Mutations in a minibinder designed against tRNA-specific adenosine deaminase

Target sequence: MMERALHLAREAAGLGEVPVGAVVAREGRVVAQGYNLRETLHDPTAHAERIAMTLAGRALGRWRLDDCTLYVTLEPCPMCAGAIVQARVARLVYGAADLKAGACRSLYRLTDDRRLNHRVATTSGLLERECGEILSLFFQERRVSTKLR

Starting binder sequence: GPNYRGLSREERIEALRKNIGNLFSHLRLFLYVLEYLIDLITKYGIAKIRGKAKISESEFIRRVRRKLRVLRIELNKAIEELEKIEEVIA

Predicted structure:
């Protein structure tokens, strides 16, 4: 699943988007996927994981993703971490940490805050090197100062 | 890919379910982006007729083309998944 998310991140890079990919899985099968499309859609909320969760809801005919695992190549930002909690996602797996904007451990722990009505089983570091490298290469090639999340 | 002649019936059904899931993942993302393209064309078209367009025609065309690139990518990947499905059921 994370390898699939990483491939989606490469598709985003090819489009000139920050290379983040996401997959929602249920019972070992892909339910929905997405990649960063903020520039393409002119939509400030068009993050990989937000798109993937929206489309997973459409695929399952419900808003609750409480039997799903979300795989994402970069640590979710505050917006997406909040969405993950609101969607009742059962498990989050992310690749690279986002030290500047990450809301699952780096700046905040929104997915594990007991004051909220849902906590997300969270795993970090899966394919961390590959997930981080694609971001580094993207910024080097584009020579563009971009906030990662 | 895997040798489908060597797989059990149950194994072929599982492979089919995976490839169908992948196929529809691409089609759903295709439809999602298509929604944005339709919205862009509709809003720009109405604004242009009313003399109130807020972007140039060249910028409009650039935005349309960018969305069409995503649609082509996702459609091509959906076709690849369909080819895998054909192999599983052959």

No experiment underlies the structures or outcomes described here; both are computed predictions.

1. The mutation S58→E, in the binder's second helix, leaves predicted affinity essentially unchanged. Neither serine nor glutamate holds a contact with the target, which probably explains the indifference. Binder R69 loses a hydrogen bond to the backbone of target G14, at no evident cost. The starting design remains the current lead.

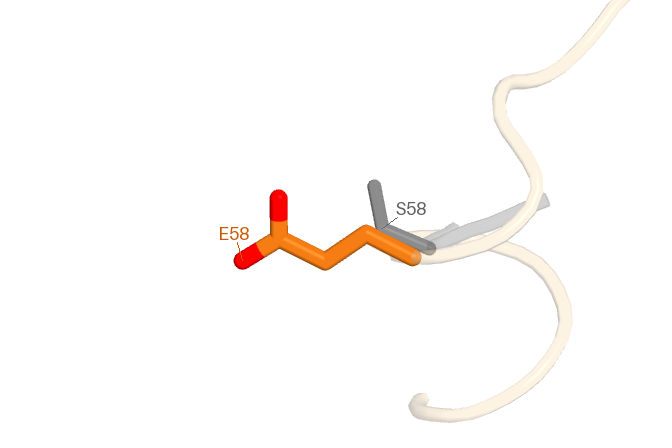
S58→E, with the old side chain gray and the new one orange; target residues, blue in these close-ups, are too distant to appear here. These views use one predicted model apiece and draw its polar contacts as dashes; the discussion ignores those that don't recur across predictions.

2. With K77→Y, the candidate ranks about level with the current lead and is not kept. The lysine lies against target E11 and forms a salt bridge with it, whereas the tyrosine touches and hydrogen-bonds to both H7 and E11. The two arrangements appear to be of similar value.

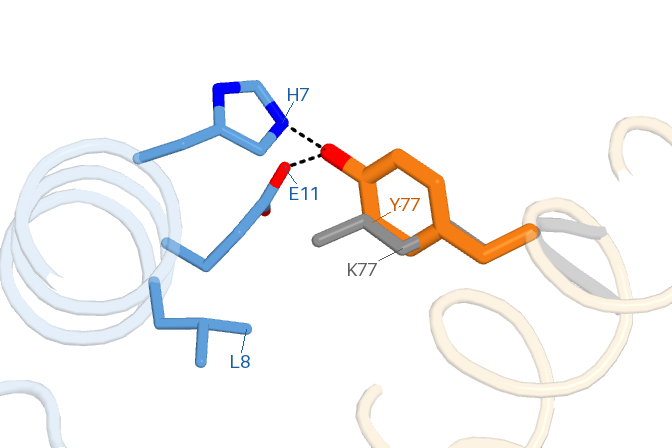
K77→Y beside target H7, L8 and E11.

3. K67→I is predicted to strengthen binding and gives a new current lead. The lysine hydrogen-bonds to the backbone of target T40 and rests on L41; isoleucine only grazes them. Binder V70 gains packing against target Y35 and L37, while binder Y32 and V33 lose theirs against L41. The benefit may come from this resettling, or from removing a charge beside a hydrophobic patch.

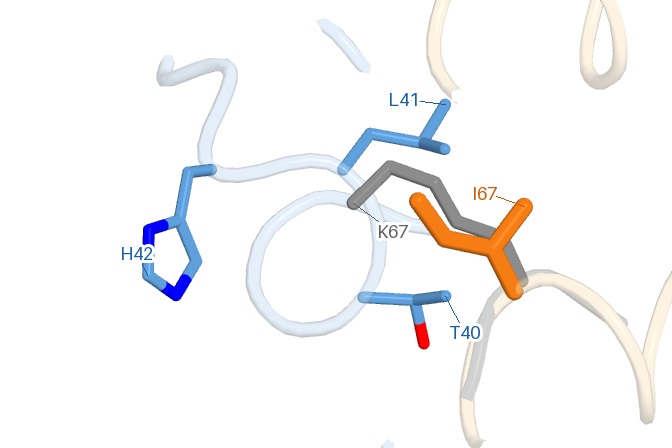
K67→I near target T40, L41 and H42.

4. Combining Y32→F, R63→A and I67→V lowers predicted affinity sharply. Phenylalanine keeps the packing on target I51 and L55 but lacks the hydroxyl that bonds to R50. Alanine gives up the hydrogen bond and most contact with target H42, and valine only brushes T40. Binder Y36 also shifts its hydrogen bonding from target D43 to H42 and the L41 backbone. No single mutation can be blamed, and all are discarded.

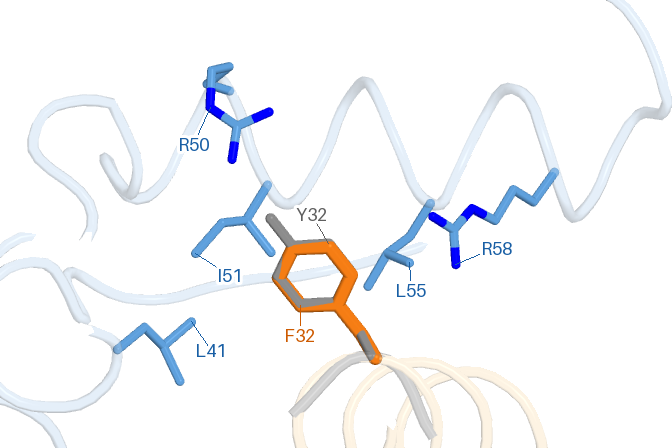
Y32→F among target L41, R50, I51, L55 and R58.

5. The charge reversal E35→K, in the first helix, makes no appreciable difference to the ranking. The salt bridge to target R58 disappears, and lysine finds no lasting partner. That bridge thus seems dispensable, perhaps because exposed ion pairs gain little over their interactions with water. The current lead keeps E35.

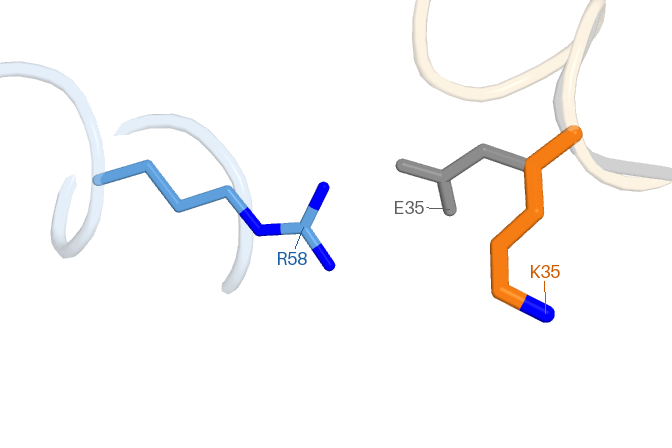
E35→K opposite target R58.

6. Y32→Q ranks far worse and is rejected. Tyrosine lays its ring on target I51 and L55 while hydrogen-bonding to R50; with glutamine, the binder can no longer be placed reliably on the target. This single mutation suggests that Y32 is an anchor, which a flexible polar side chain cannot replace.

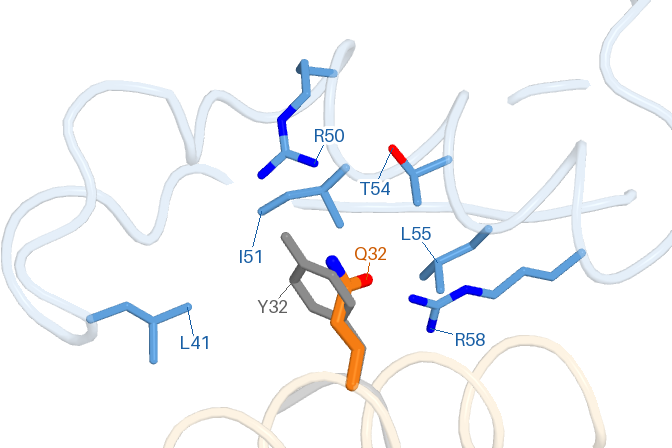
Y32→Q with target L41, R50, I51, T54, L55 and R58.

7. Predicted affinity increases with N19→F, N22→Y and R28→L, and this candidate becomes the current lead. Tyrosine packs against target R4 and V30, which asparagine scarcely reaches. Leucine only skims target V31, L55 and A59, but binder F24 takes up the A59 contact that the arginine provided. Position 19 makes no stable contact either way. Added nonpolar burial is a plausible cause, although the contributions cannot be separated.

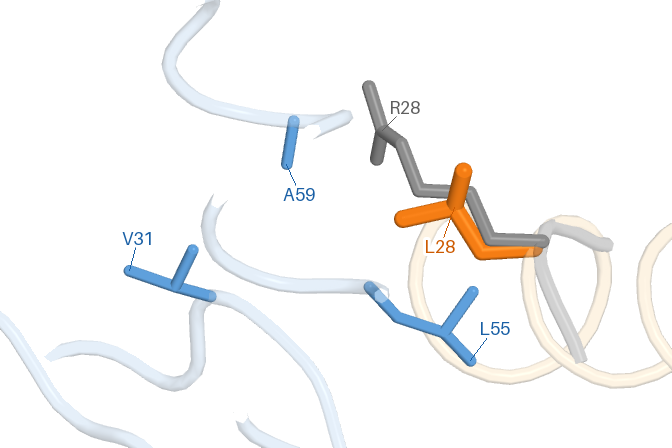
R28→L near target V31, L55 and A59.

8. A candidate carrying Y36→K, E81→Y and E86→K ranks much as the current lead does and is set aside. Lysine 36 still lies on target L41 but loses the packing and hydrogen bond with D43. Y81 gains a hydrogen bond to target R4, and position 86 remains out of contact. Elsewhere, binder I67 settles onto target L41, while binder R66 and K77 lose their salt bridges and S25 a hydrogen bond. Gains and losses may cancel.

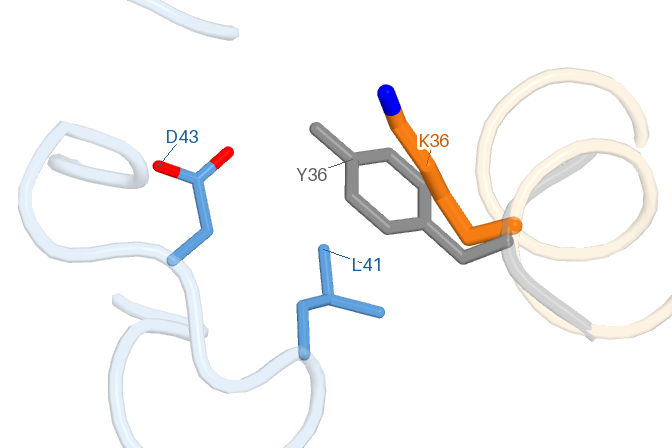
Y36→K beside target L41 and D43.

9. Together, E14→A, E35→Y and Y36→W are predicted to weaken binding, so none is retained. The first two remove the salt bridges to target R29 and R58. Tryptophan preserves the packing on target L41 and D43 but not the hydrogen bond to D43. Since the R58 bridge alone appears expendable, the other losses, or their accumulation, are likelier causes.

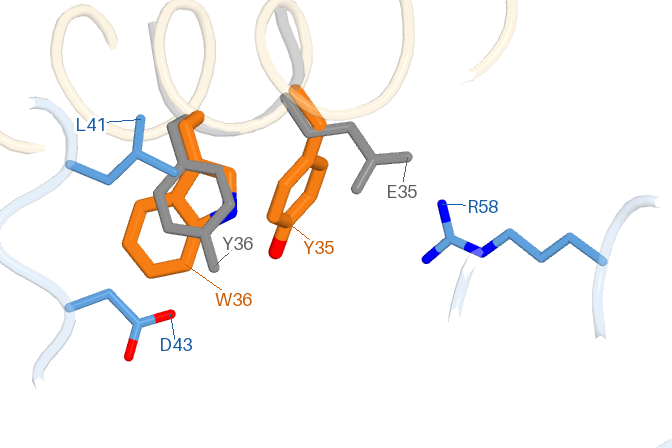
Y36→W and E35→Y with target L41, D43 and R58.

10. G45→A, R72→N and E81→Y have no clear effect on predicted affinity, and the current lead stands. Positions 45 and 72 do not engage the target. Y81 again hydrogen-bonds to target R4, perhaps offset by the loss of two interactions: binder S25 with the target V31 backbone, and binder K77 with target E11.

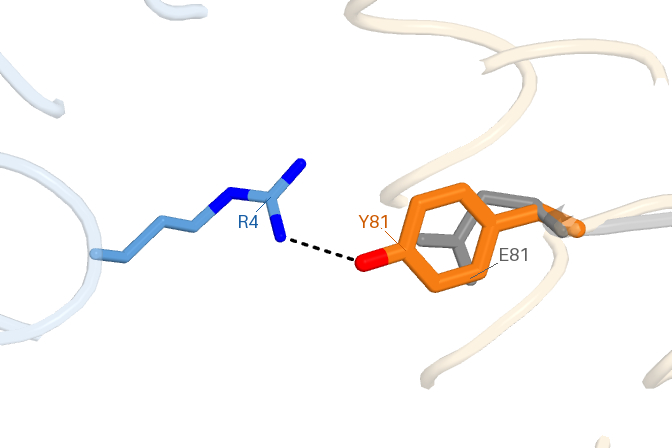
E81→Y next to target R4.

11. The candidate with F24→L, S25→A and E81→Y ranks better and takes over as the current lead. The contacts do not explain this. Leucine loses the packing on target A59, alanine stays against Q33 but cannot bond to the V31 backbone, and Y81 only grazes R4. Binder K77 also loses its salt bridge. Alanine's preference for helices may help, but its effect is not isolated.

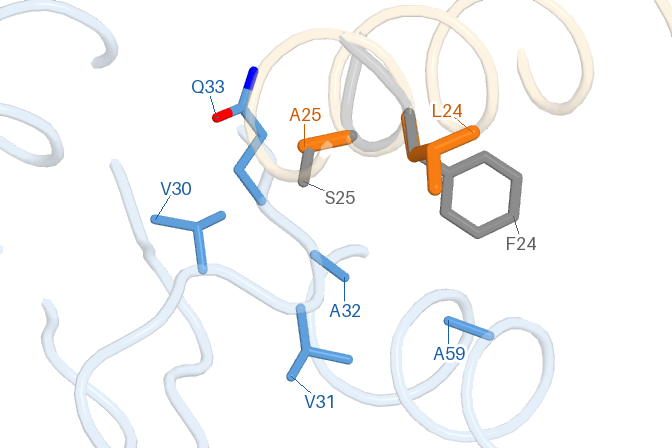
S25→A and F24→L facing target V30, V31, A32, Q33 and A59.

12. Predicted affinity is much lower with Y22→F, A25→E and E59→K, which are dropped. F22 keeps contact with target R4 but loses V30, and position 59 touches nothing on the target. E25 gains a salt bridge to target R4 and lies against V30 and Q33. Fitting a larger, charged group between the binder helix and the target strand may cost more than the bridge repays.

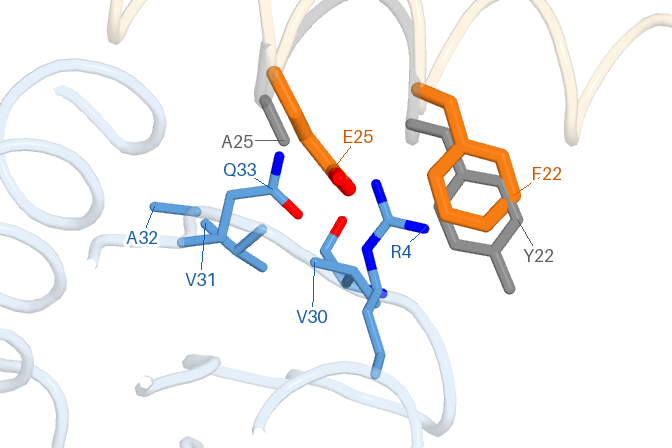
A25→E and Y22→F with target R4 and V30 through Q33.

13. E14→L, R17→M and E35→Q yield a candidate that ranks worse and is not adopted. Methionine keeps the arginine's packing on target R29 while removing a like-charge pairing, which should be favorable. However, L14 loses the salt bridge to R29 and Q35 loses that to R58, and these losses may outweigh the relief.

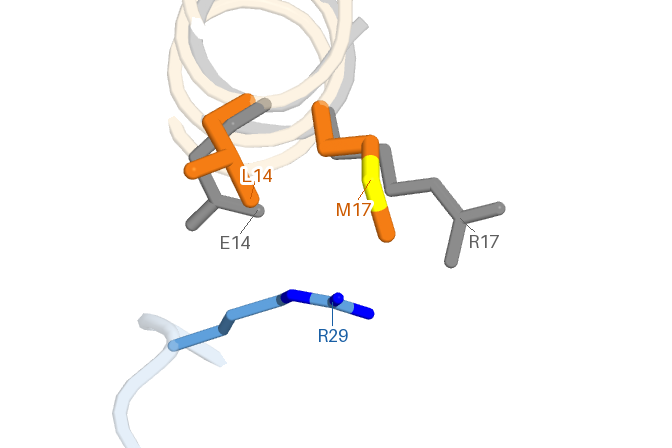
R17→M and E14→L around target R29.

14. With A25→F, E59→R and K77→R, predicted affinity decreases steeply, and the current lead is unchanged. R77 restores a salt bridge to target E11, and R59 makes no contact. F25 spreads across target V30 through Q33, but binder H26 loses its hydrogen bonds to target R4 and Q33, and binder R17 its packing on target R29. The bulky ring may wedge neighboring residues away from their partners.

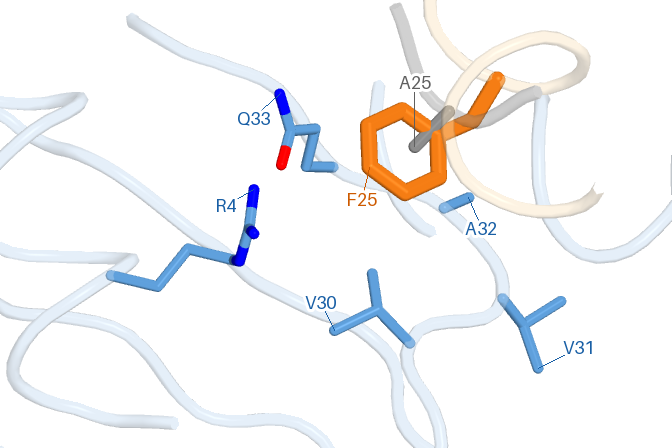
A25→F against target R4 and V30 through Q33.

15. The set E14→Q, Y22→E and E35→Q is inferior by the score and goes no further. Q14 replaces the salt bridge to target R29 with a hydrogen bond, and Q35 hardly reaches R58. E22 pairs with target R4 but forfeits the tyrosine's packing on R4 and V30. The new ion pair apparently fails to compensate for the combined losses.

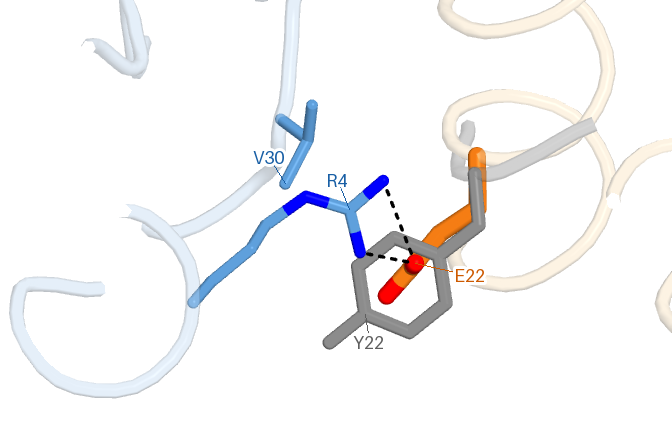
Y22→E near target R4 and V30.

16. V33→E, Y36→S and I67→L rank far worse and are abandoned. No dependable binding arrangement emerges, so the new contacts are unknown. In the current lead, all three positions border target L41, and Y36 also bonds to D43. Introducing a charge while removing an aromatic ring plausibly spoils this largely nonpolar junction.

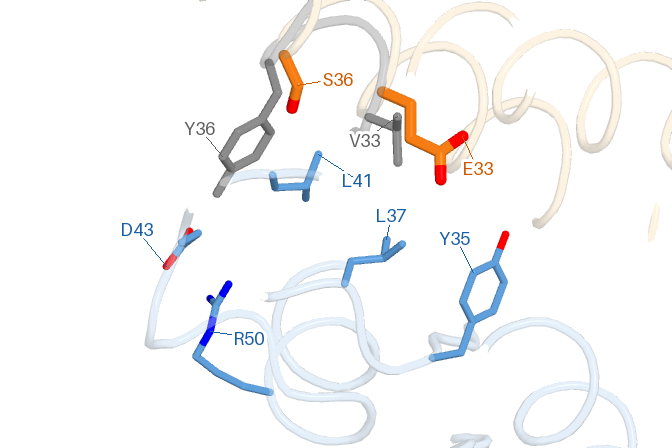
Y36→S and V33→E, overlaid on the earlier design's pose, with target Y35, L37, L41, D43 and R50.

17. Y22→M, R63→W and R66→D reduce predicted affinity and are not carried forward. Methionine retains the packing on target R4 and V30, while tryptophan stays on H42 and adds a hydrogen bond to the T40 backbone. The main structural loss is at position 66: arginine hydrogen-bonds to target T40 and the L15 backbone, pairs with E17 and lies along E39, whereas aspartate only brushes T40. A short acid probably suits these acidic surroundings poorly. Binder H26 also loses its bond to target R4.

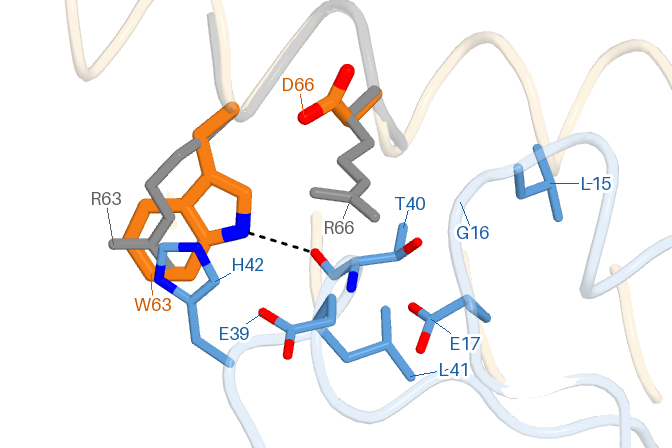
R66→D and R63→W with target L15 through E17 and E39 through H42.

18. A25→T, L28→V and I67→Y are predicted to weaken binding greatly and are rejected. Contacts nevertheless increase: threonine touches target V30 and A32 as well as Q33, valine settles on L55, and tyrosine rests on L41. Crowding at position 25, or the poorer helix propensity of threonine and valine, could be responsible, but the contacts give no clear answer.

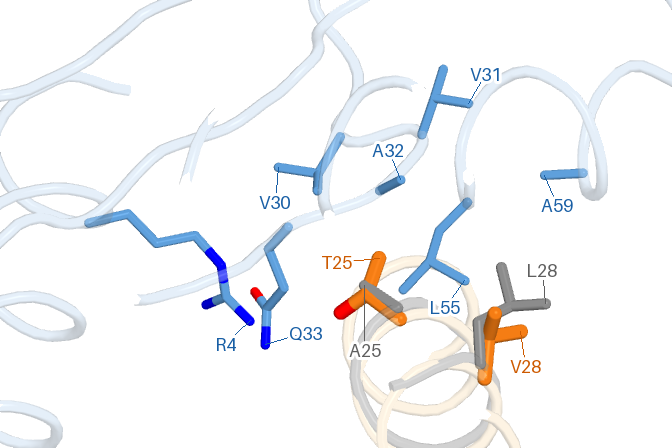
A25→T and L28→V with target R4, V30 through Q33, L55 and A59.

The best design overall is candidate 11, which carries N19→F, N22→Y, F24→L, S25→A, R28→L, K67→I and E81→Y. It ranks far better than the starting design, and its interface is predicted with confidence.

Final binder sequence: GPNYRGLSREERIEALRKFIGYLLAHLLLFLYVLEYLIDLITKYGIAKIRGKAKISESEFIRRVRRILRVLRIELNKAIEYLEKIEEVIA

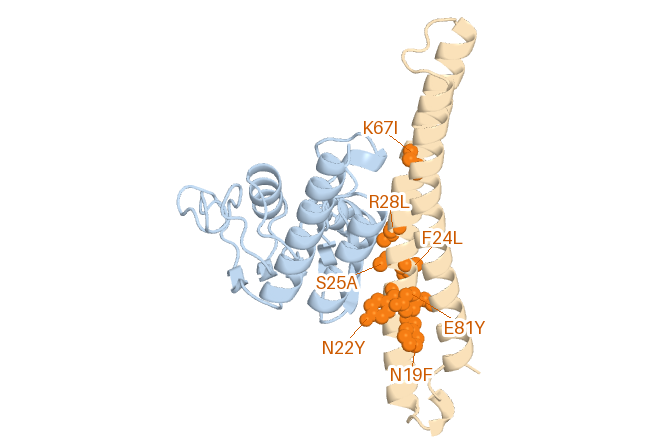
The final complex, with the target pale blue, the binder pale orange and side chains that differ from the start as orange spheres.

On the binder's first helix, the predictions favor tyrosine at position 32, whose ring covers target I51 and L55 and whose hydroxyl reaches R50. Around it, L29 meets target Y35 and L55, and Y36 meets L41 and D43. Toward the target's strand, they favor a large side chain such as tyrosine at 22, a small one at 25, and preserved hydrogen bonds from H26 to target R4 and Q33. An acid at 14 seems useful opposite target R29, although it is never changed alone, whereas the acid at 35 appears optional.

On the second helix, the predictions favor isoleucine over lysine at 67 and a long, basic side chain at 66, beside target E17 and E39. The favored design also places R63 on target H42, gathers R69, V70 and I73 around target L15, and bonds E74 to target Y35, though most of these positions are untested.

The predictions argue against replacing the ring at 32 with a polar chain. From combined mutations, they also caution against enlarging residue 25, placing acids at 33 or 66, and removing the salt bridges at 14 and 35 together. Extra contacts or a new ion pair do not by themselves assure higher predicted affinity.